# Reshaping a minibinder's interface with NrdR

The target was NrdR, a transcriptional repressor from Xylella fastidiosa. Its binding site was largely helical, with hydrophobic patches set among charged side chains.

Target sequence: MYCLFCQHTDTRVIDSRVSEDGATIRRRRECEACGERFSTLETIELKLPVIIKKDGGREAFDGRKLRTSFDRALQKRPVAEERIEMAMRAVIHRLRMAGEREVPSIVVGECVMAELRKLDHVGYVRFASVYRSFQDVADFREEIEKLESELLVSREQLPLLEAAMESMGHPSIDQGGKHGA

The starting minibinder, 74 residues long: EDLIRVLLDDEDYLVLRFTLGGESYYMVAVYSVPENPDLEYDDPDALDPGVMIILVSDYDFTDAQEVIDYFRSQ

Here is the predicted structure of the unmutated complex.
Amino acid sequence: MYCLFCQHTDTRVIDSRVSEDGATIRRRRECEACGERFSTLETIELKLPVIIKKDGGREAFDGRKLRTSFDRALQKRPVAEERIEMAMRAVIHRLRMAGEREVPSIVVGECVMAELRKLDHVGYVRFASVYRSFQDVADFREEIEKLESELLVSREQLPLLEAAMESMGHPSIDQGGKHGA
Amino acid sequence: EDLIRVLLDDEDYLVLRFTLGGESYYMVAVYSVPENPDLEYDDPDALDPGVMIILVSDYDFTDAQEVIDYFRSQ
Repeated sequence: MYCLFCQHTDTRVIDSRVSEDGATIRRRRECEACGERFSTLETIELKLPVIIKKDGGREAFDGRKLRTSFDRALQKRPVAEERIEMAMRAVIHRLRMAGEREVPSIVVGECVMAELRKLDHVGYVRFASVYRSFQDVADFREEIEKLESELLVSREQLPLLEAAMESMGHPSIDQGGKHGA
Repeated sequence: EDLIRVLLDDEDYLVLRFTLGGESYYMVAVYSVPENPDLEYDDPDALDPGVMIILVSDYDFTDAQEVIDYFRSQ
């Protein structure tokens, strides 16, 4: 880092502090030539990966294509815009934190499917058919049966969780809008 | 147990009725567009296979062709 005052090419770090949010490092620098001091801010530079398509082609990550994927999967589904935006940010965050330079499109698709499963199961099925390249009825059947099995398990576990919370002296927080079978 | 009922499964279309979370749906999936060799199936800018899912309670379809006709009108 060069000196802003005399343009000497070498400055030394004399102090470093991590910000309260943990996302930046503030550094105090001193010029070895003129003795002037100044501060710099170092932030995390997270790069979005290059997407490797099924044909082996490479493409920069495109948030518009990501949005289109959610829109197609959730067409005519009762999912609020704000939830879609949060899901998109969650996909982008996960890709950034993974730190890979290149990822197959199927990995992006798996991130989208994970978010869609939270948003709307019908949208999840629609999207999974594209990104897992479903070839026949058996692929759809397997996925739908898996989802239905998970829904049944969740319904069986909710009363057990509520009973456990009551035995620990906590008030029941989740009344559930639907009565479980 | 009969979560899925296949209404049509030919070279061009998969049409099925499925149940998920107590709701029933019709689905139309287009397997391919064999008469359009200029499209690459895995190009992100290409048309995805058409997949439309329709809540059964909103419609009184009696066969796969009615579901396909609805899909094409959209």

All structures, and all judgments of whether binding rose, fell or held, were computed rather than measured. Each mutant was made from the best design so far and compared with it. Residues below are the binder's unless assigned to the target.

## The first helix

The predicted outcome for methionine 27 to leucine with proline 34 to leucine was a gain, and both were kept. Strand residue 27 still rested on target Phe140. In the first helix, Pro34 had lacked a steady partner, whereas Leu34 met target Ser129 and Val130 and hydrogen-bonded through its backbone to target Ser133. Replacing proline frees a backbone amide, which may have helped, but neither mutation was tested alone.

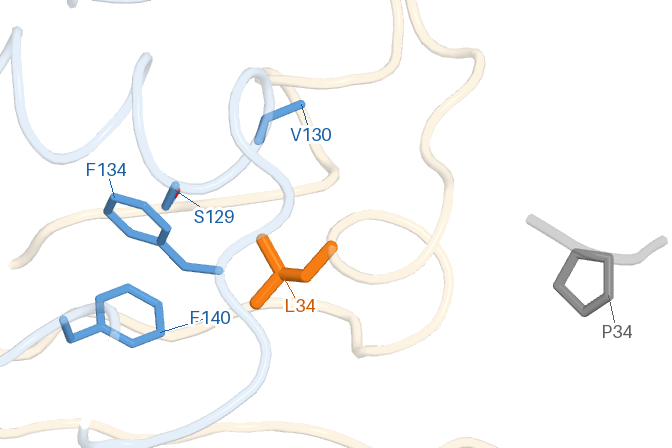
Proline 34 to leucine near target Ser129 and Val130, with the old binder overlaid on the new pose (old side chain gray, new orange, target blue). Throughout, dashed lines are the polar contacts of just the one model drawn; the discussion ignores those that don't recur across predictions.

Glutamate 35 to arginine with arginine 72 to glutamate tightened the modelled hold, and both were carried forward. Glu35 had only grazed target Gln135, while Arg35 lay against it and hydrogen-bonded to its backbone. That bond plausibly contributed; position 72, in the second helix, made no steady contact either way.

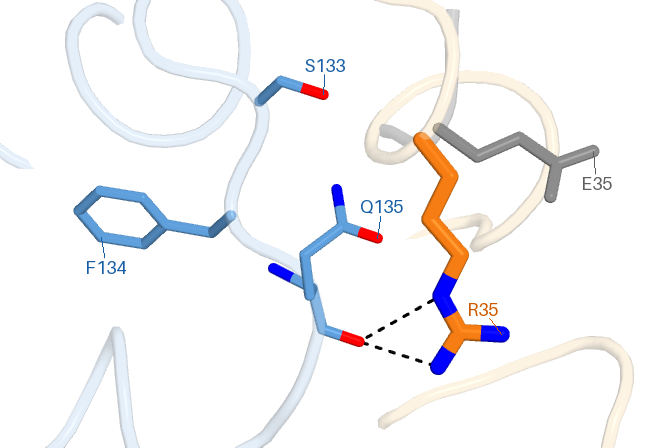
Glutamate 35 to arginine beside target Ser133, Phe134 and Gln135.

## The strands and the long loop

Under valine 6 to leucine and leucine 47 to tryptophan, the predicted interface became neither stronger nor weaker, so neither was kept. Strand residue 6 still touched target Val137. In the loop, Trp47 retained target Arg72, Arg126 and Phe127 but lost target Ala73 and Val130, so greater bulk did not mean broader contact.

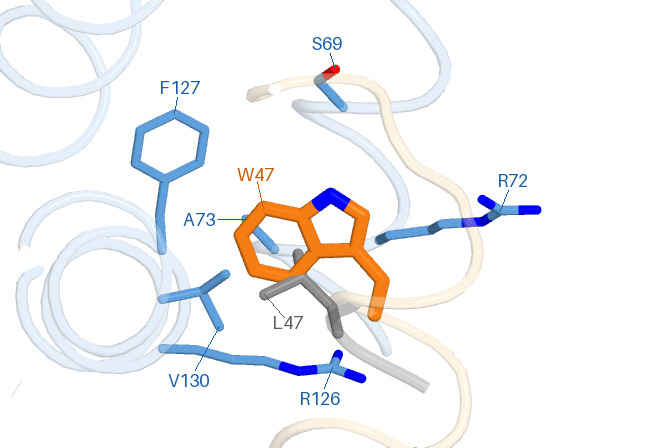
Leucine 47 to tryptophan among target Arg72, Ala73, Arg126 and Phe127.

The loop mutant proline 37 to glycine with glutamate 40 to aspartate roughly matched the best design so far in predicted binding and was set aside. Asp40 added a salt bridge to target Lys53, while Gly37 lost a backbone hydrogen bond to target Lys54, perhaps an even trade.

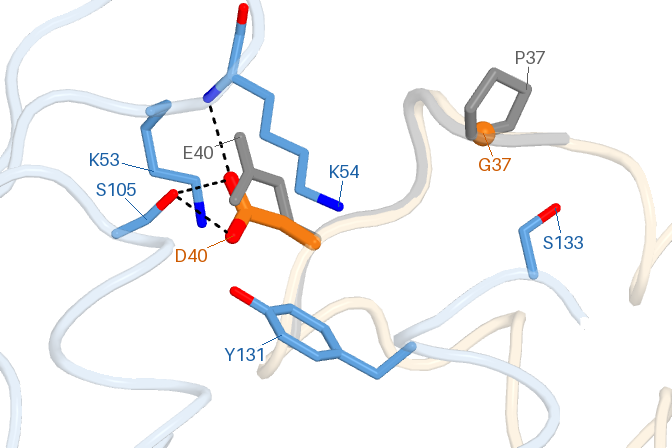
Glutamate 40 to aspartate and proline 37 to glycine near target Lys53 and Lys54.

Swapping valine 6 to isoleucine and tyrosine 31 to lysine left expected binding about equal, and neither stayed. Ile6 met target Val137 as valine had. Lys31 gave up only the tyrosine's faint contacts with target residues 135 to 137.

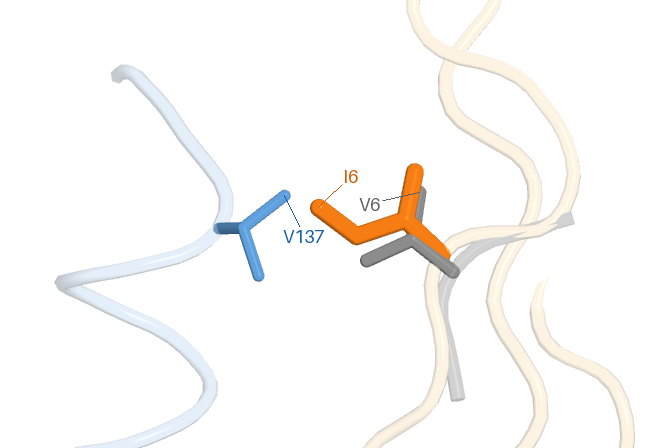
Valine 6 to isoleucine beside target Val137.

With alanine 29 to tryptophan and tyrosine 59 to asparagine, the binder was predicted to bind much the same, and both were dropped. Ala29 had only brushed target Phe140; Trp29 reached from its strand to target Phe134 and Phe140 and hydrogen-bonded to target Ser129. Leu34 lost contacts there, suggesting competition for one patch. Asn59 lost a marginal touch on target Lys76.

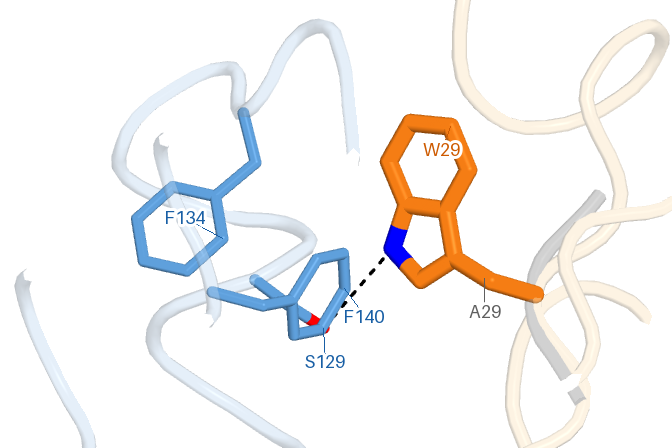
Alanine 29 to tryptophan near target Ser129, Phe134 and Phe140.

The computed outcome for threonine 19 to methionine with tyrosine 41 to leucine was a wash, and neither was adopted. Residue 19 still skimmed target Ile144. Tyr41 had covered target Ser105, Val108, Gly109 and Tyr131, whereas Leu41 kept only the last. The contacts did not explain why this cost so little.

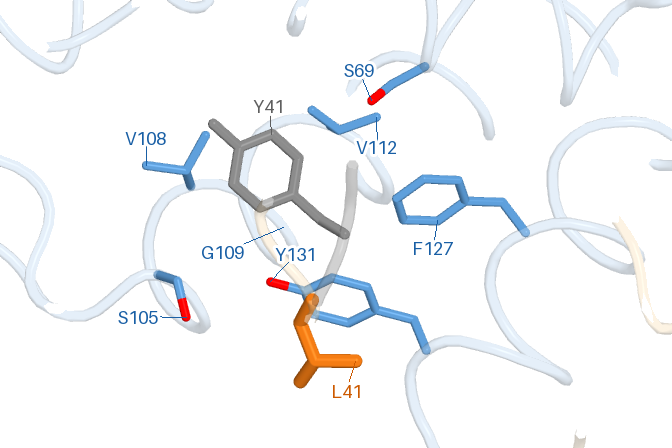
Tyrosine 41 to leucine among target Ser105, Val108, Gly109 and Tyr131.

## The loop and the target's basic residues

Serine 24 to aspartate, proline 44 to serine and valine 56 to alanine made the predicted hold slightly tighter, and all were kept. Only position 44 touched the target, where serine added target Thr68 to an existing contact with target Arg72. Salt bridges appeared from Asp45 to target Arg72 and from Asp48 to target Arg126, possibly because a more flexible loop placed these acids better.

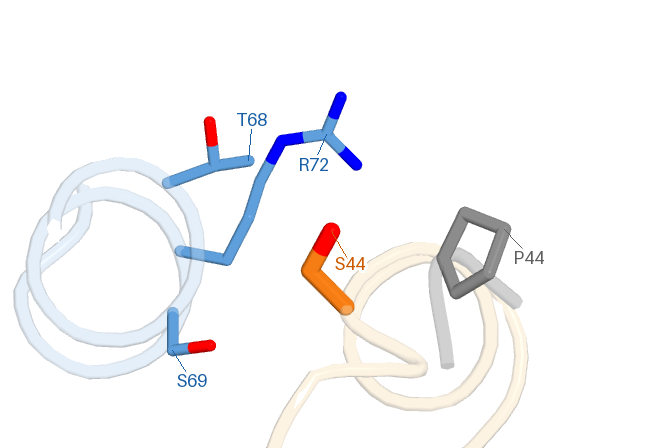
Proline 44 to serine beside target Thr68, Ser69 and Arg72.

Under tyrosine 41 to tryptophan and aspartate 48 to asparagine, the modelled interface stayed about as strong, and the pair was discarded. Trp41 extended to target Lys65 and Leu66. Neutral Asn48 exchanged salt bridges with target Arg72 and Arg126 for a hydrogen bond to target Gln75, which may have offset the added packing.

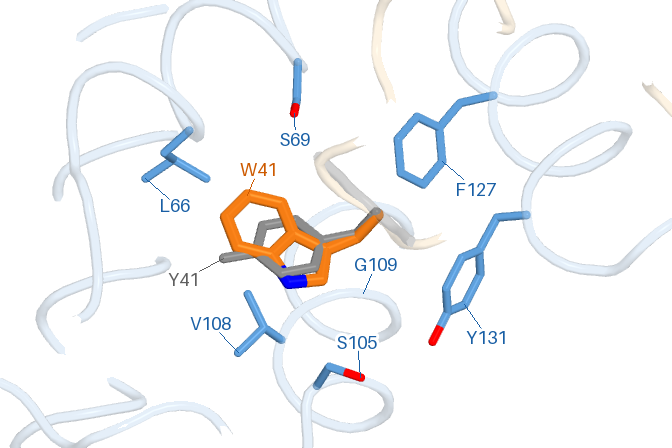
Tyrosine 41 to tryptophan among target Leu66, Val108 and Tyr131.

The mutant combining arginine 35 to asparagine, aspartate 42 to leucine and leucine 47 to tryptophan underperformed in predicted binding and was rejected. Asn35 still hydrogen-bonded to target Gln135. Leu42 gave up a salt bridge with target Lys53 and moved onto target Val108 and Phe127, while Trp47 retained only target Arg72. Since Trp47 had been tolerated earlier, the lost charge at 42 was a plausible but unproven cause.

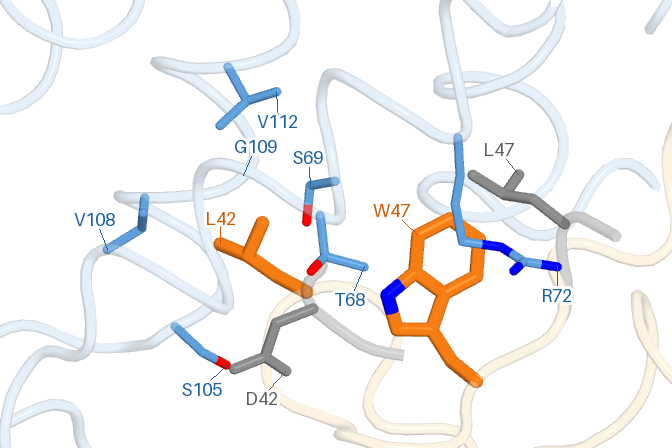
Aspartate 42 to leucine and leucine 47 to tryptophan near target Arg72 and Val108.

Swapping tyrosine 26 to phenylalanine and tyrosine 41 to tryptophan gave a slightly stronger predicted binder, and both were carried forward. Strand residue 26 had no steady target contact before or after. The larger ring of Trp41 again added target Lys65 and Leu66, this time with Asp48's salt bridges intact. Better filling of that pocket was a likely explanation, though Phe26 may have contributed.

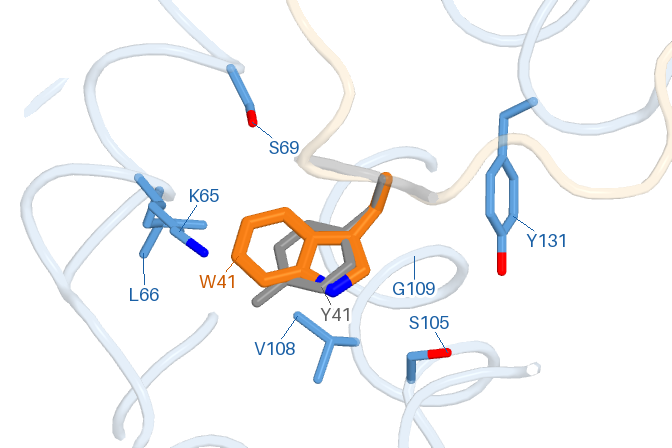
Tyrosine 41 to tryptophan among target Lys65, Leu66, Val108 and Tyr131.

With proline 37 to serine and aspartate 48 to asparagine, expected binding was about the same, and neither was kept. Ser37 preserved the backbone hydrogen bond to target Lys54. Asn48 replaced its salt bridges with hydrogen bonds to target Gln75 and Arg126, suggesting that charge here was dispensable.

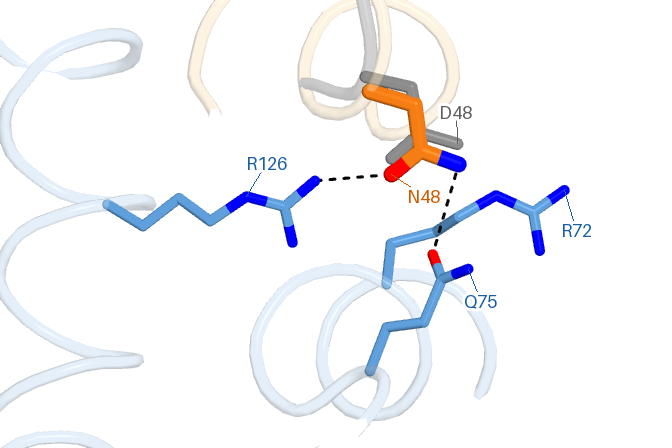
Aspartate 48 to asparagine near target Arg72, Gln75 and Arg126.

## Across the sheet, helix and loops

The predicted outcome for isoleucine 4 to leucine with glutamate 40 to aspartate was a loss, and both were rejected. Ile4, on the first strand, had nestled against target Arg141 and Ile144, but Leu4 found no steady contact. Asp40 gained a salt bridge to target Lys53 and lost a hydrogen bond to the backbone of target Lys54. Its earlier tolerance suggested that isoleucine's branching mattered more.

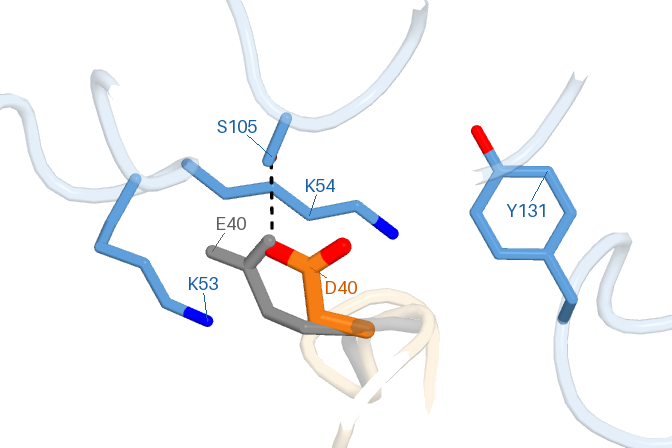
Glutamate 40 to aspartate near target Lys53, Lys54 and Ser105.

Leucine 34 to asparagine, aspartate 38 to glutamine and aspartate 42 to glutamate left the computed hold neither tighter nor looser, and none stayed. Asn34 replaced leucine's packing with hydrogen bonds to target Ser129 and Phe134, the latter between backbones. Residue 38 remained peripheral, and Glu42 preserved salt bridges with target Lys53 and Lys65.

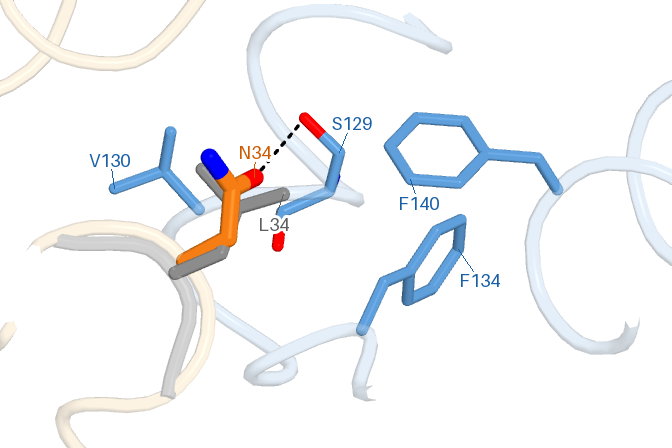
Leucine 34 to asparagine among target Ser129, Phe134 and Phe140.

Under glycine 21 to arginine and tyrosine 31 to lysine, the predicted interface became slightly weaker, and both were dropped. Arg21 reached target His121 and Leu151, but neighbouring Leu20 lost target Glu148, and Lys31 lost target Asp136. Lys31 had been tolerated before, so the loop may have preferred glycine's flexibility, though the mutations were not separated.

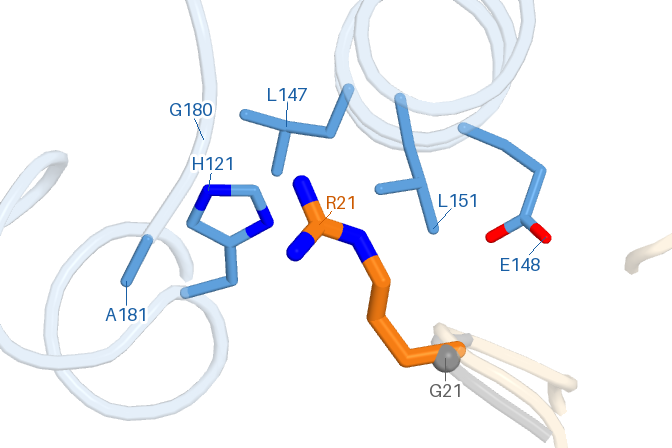
Glycine 21 to arginine near target His121, Glu148 and Leu151.

Tyrosine 31 to tryptophan with aspartate 48 to isoleucine about matched the best design so far in modelled binding and was not adopted. Trp31 added target Gln135 and Phe140, while Ile48 traded salt bridges for packing against target Arg72 and Gln75. The effects may have cancelled, or both been small.

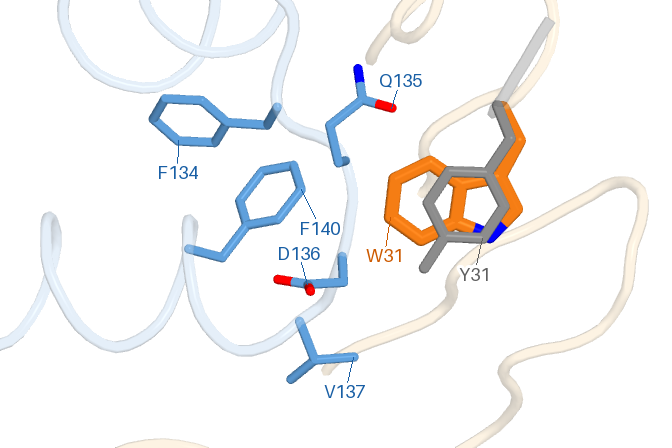
Tyrosine 31 to tryptophan beside target Gln135, Asp136 and Phe140.

Reverting leucine 34 to proline and tryptophan 41 to tyrosine left a far weaker predicted binder, which was rejected. The pose shifted, Pro34 lost all steady contact, and Tyr41 kept only target Lys65. Tyrosine had served in earlier good designs, so suspicion fell mainly on proline, which cannot donate a backbone hydrogen bond as leucine and asparagine can.

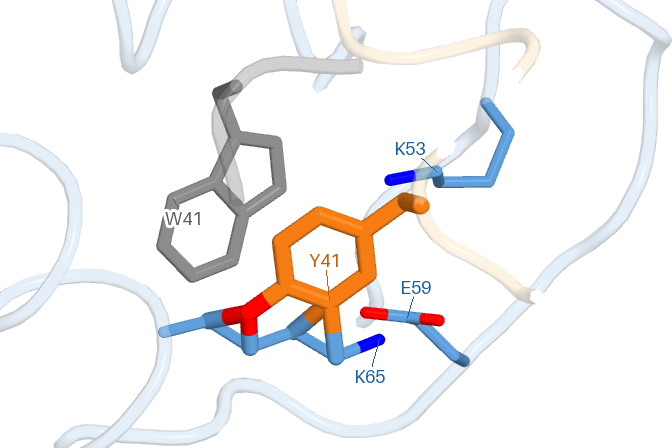
Tryptophan 41 to tyrosine near target Lys53, Glu59 and Lys65, with the old binder overlaid on the new pose.

With valine 6 to glutamine and aspartate 38 to tyrosine, the binder was expected to bind about equally, and neither was kept. Before and after, these positions merely grazed target Val137 and Lys54 respectively, which probably explained their tolerance.

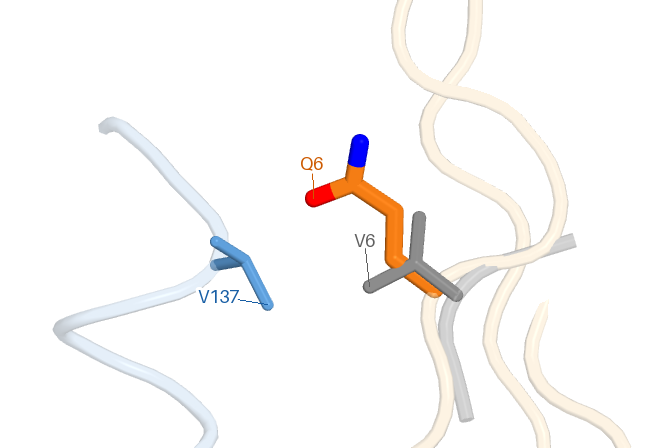
Valine 6 to glutamine beside target Val137.

The predicted outcome for leucine 27 to methionine with leucine 47 to tryptophan was a wash, and neither was adopted. Met27 touched target Phe140 as leucine had, and Trp47 covered the same patch except for target Arg126. This hinted that the first mutant's gain owed more to position 34 than to 27.

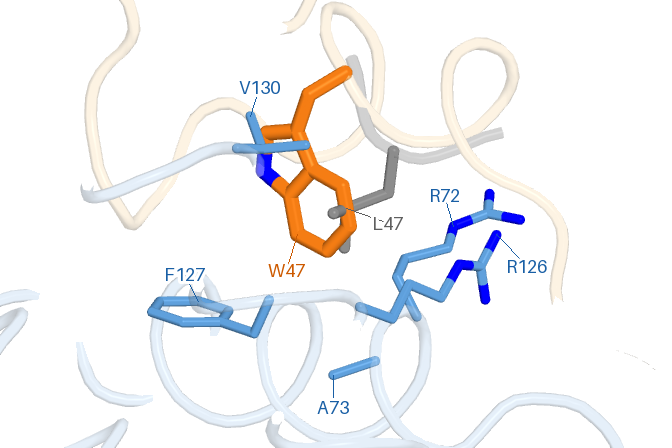
Leucine 47 to tryptophan among target Arg72, Ala73, Phe127 and Val130.

## The whole interface

The best design overall carried Asp24, Phe26, Leu27, Leu34, Arg35, Trp41, Ser44, Ala56 and Glu72. It was predicted to bind far better than the start, with a confidently modelled interface.

Final sequence: EDLIRVLLDDEDYLVLRFTLGGEDYFLVAVYSVLRNPDLEWDDSDALDPGVMIILASDYDFTDAQEVIDYFESQ

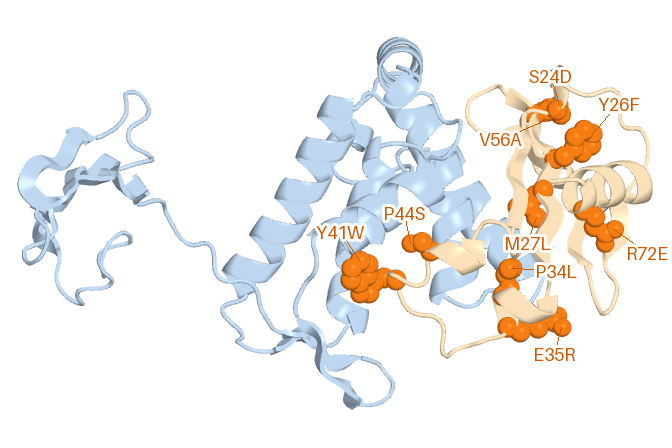
The final complex, with the target pale blue, the binder pale orange and side chains that differ from the start as orange spheres.

The predictions favored a hydrophobic strand face, including Ile4, Leu14, Leu16, Phe18 and Leu27, against target Val137, Phe140 and Ile144. In the first helix they favored a residue at 34 able to hydrogen-bond through its backbone, whether leucine or asparagine, and probably arginine at 35 beside target Gln135.

In the long loop, they leaned toward tryptophan at 41 between target Leu66, Val108 and Tyr131, an acid at 42 facing target Lys53 and Lys65, and perhaps serine at 44. Leucine sufficed at 47 against target Phe127 and Val130, while the charge at 48 was negotiable.

They argued most strongly against proline at 34, and more tentatively against leucine at 4 or 42 and arginine at 21, each tested only alongside other mutations. Extra bulk at 6, 29, 31 or 47 brought no evident benefit, even where it added contacts.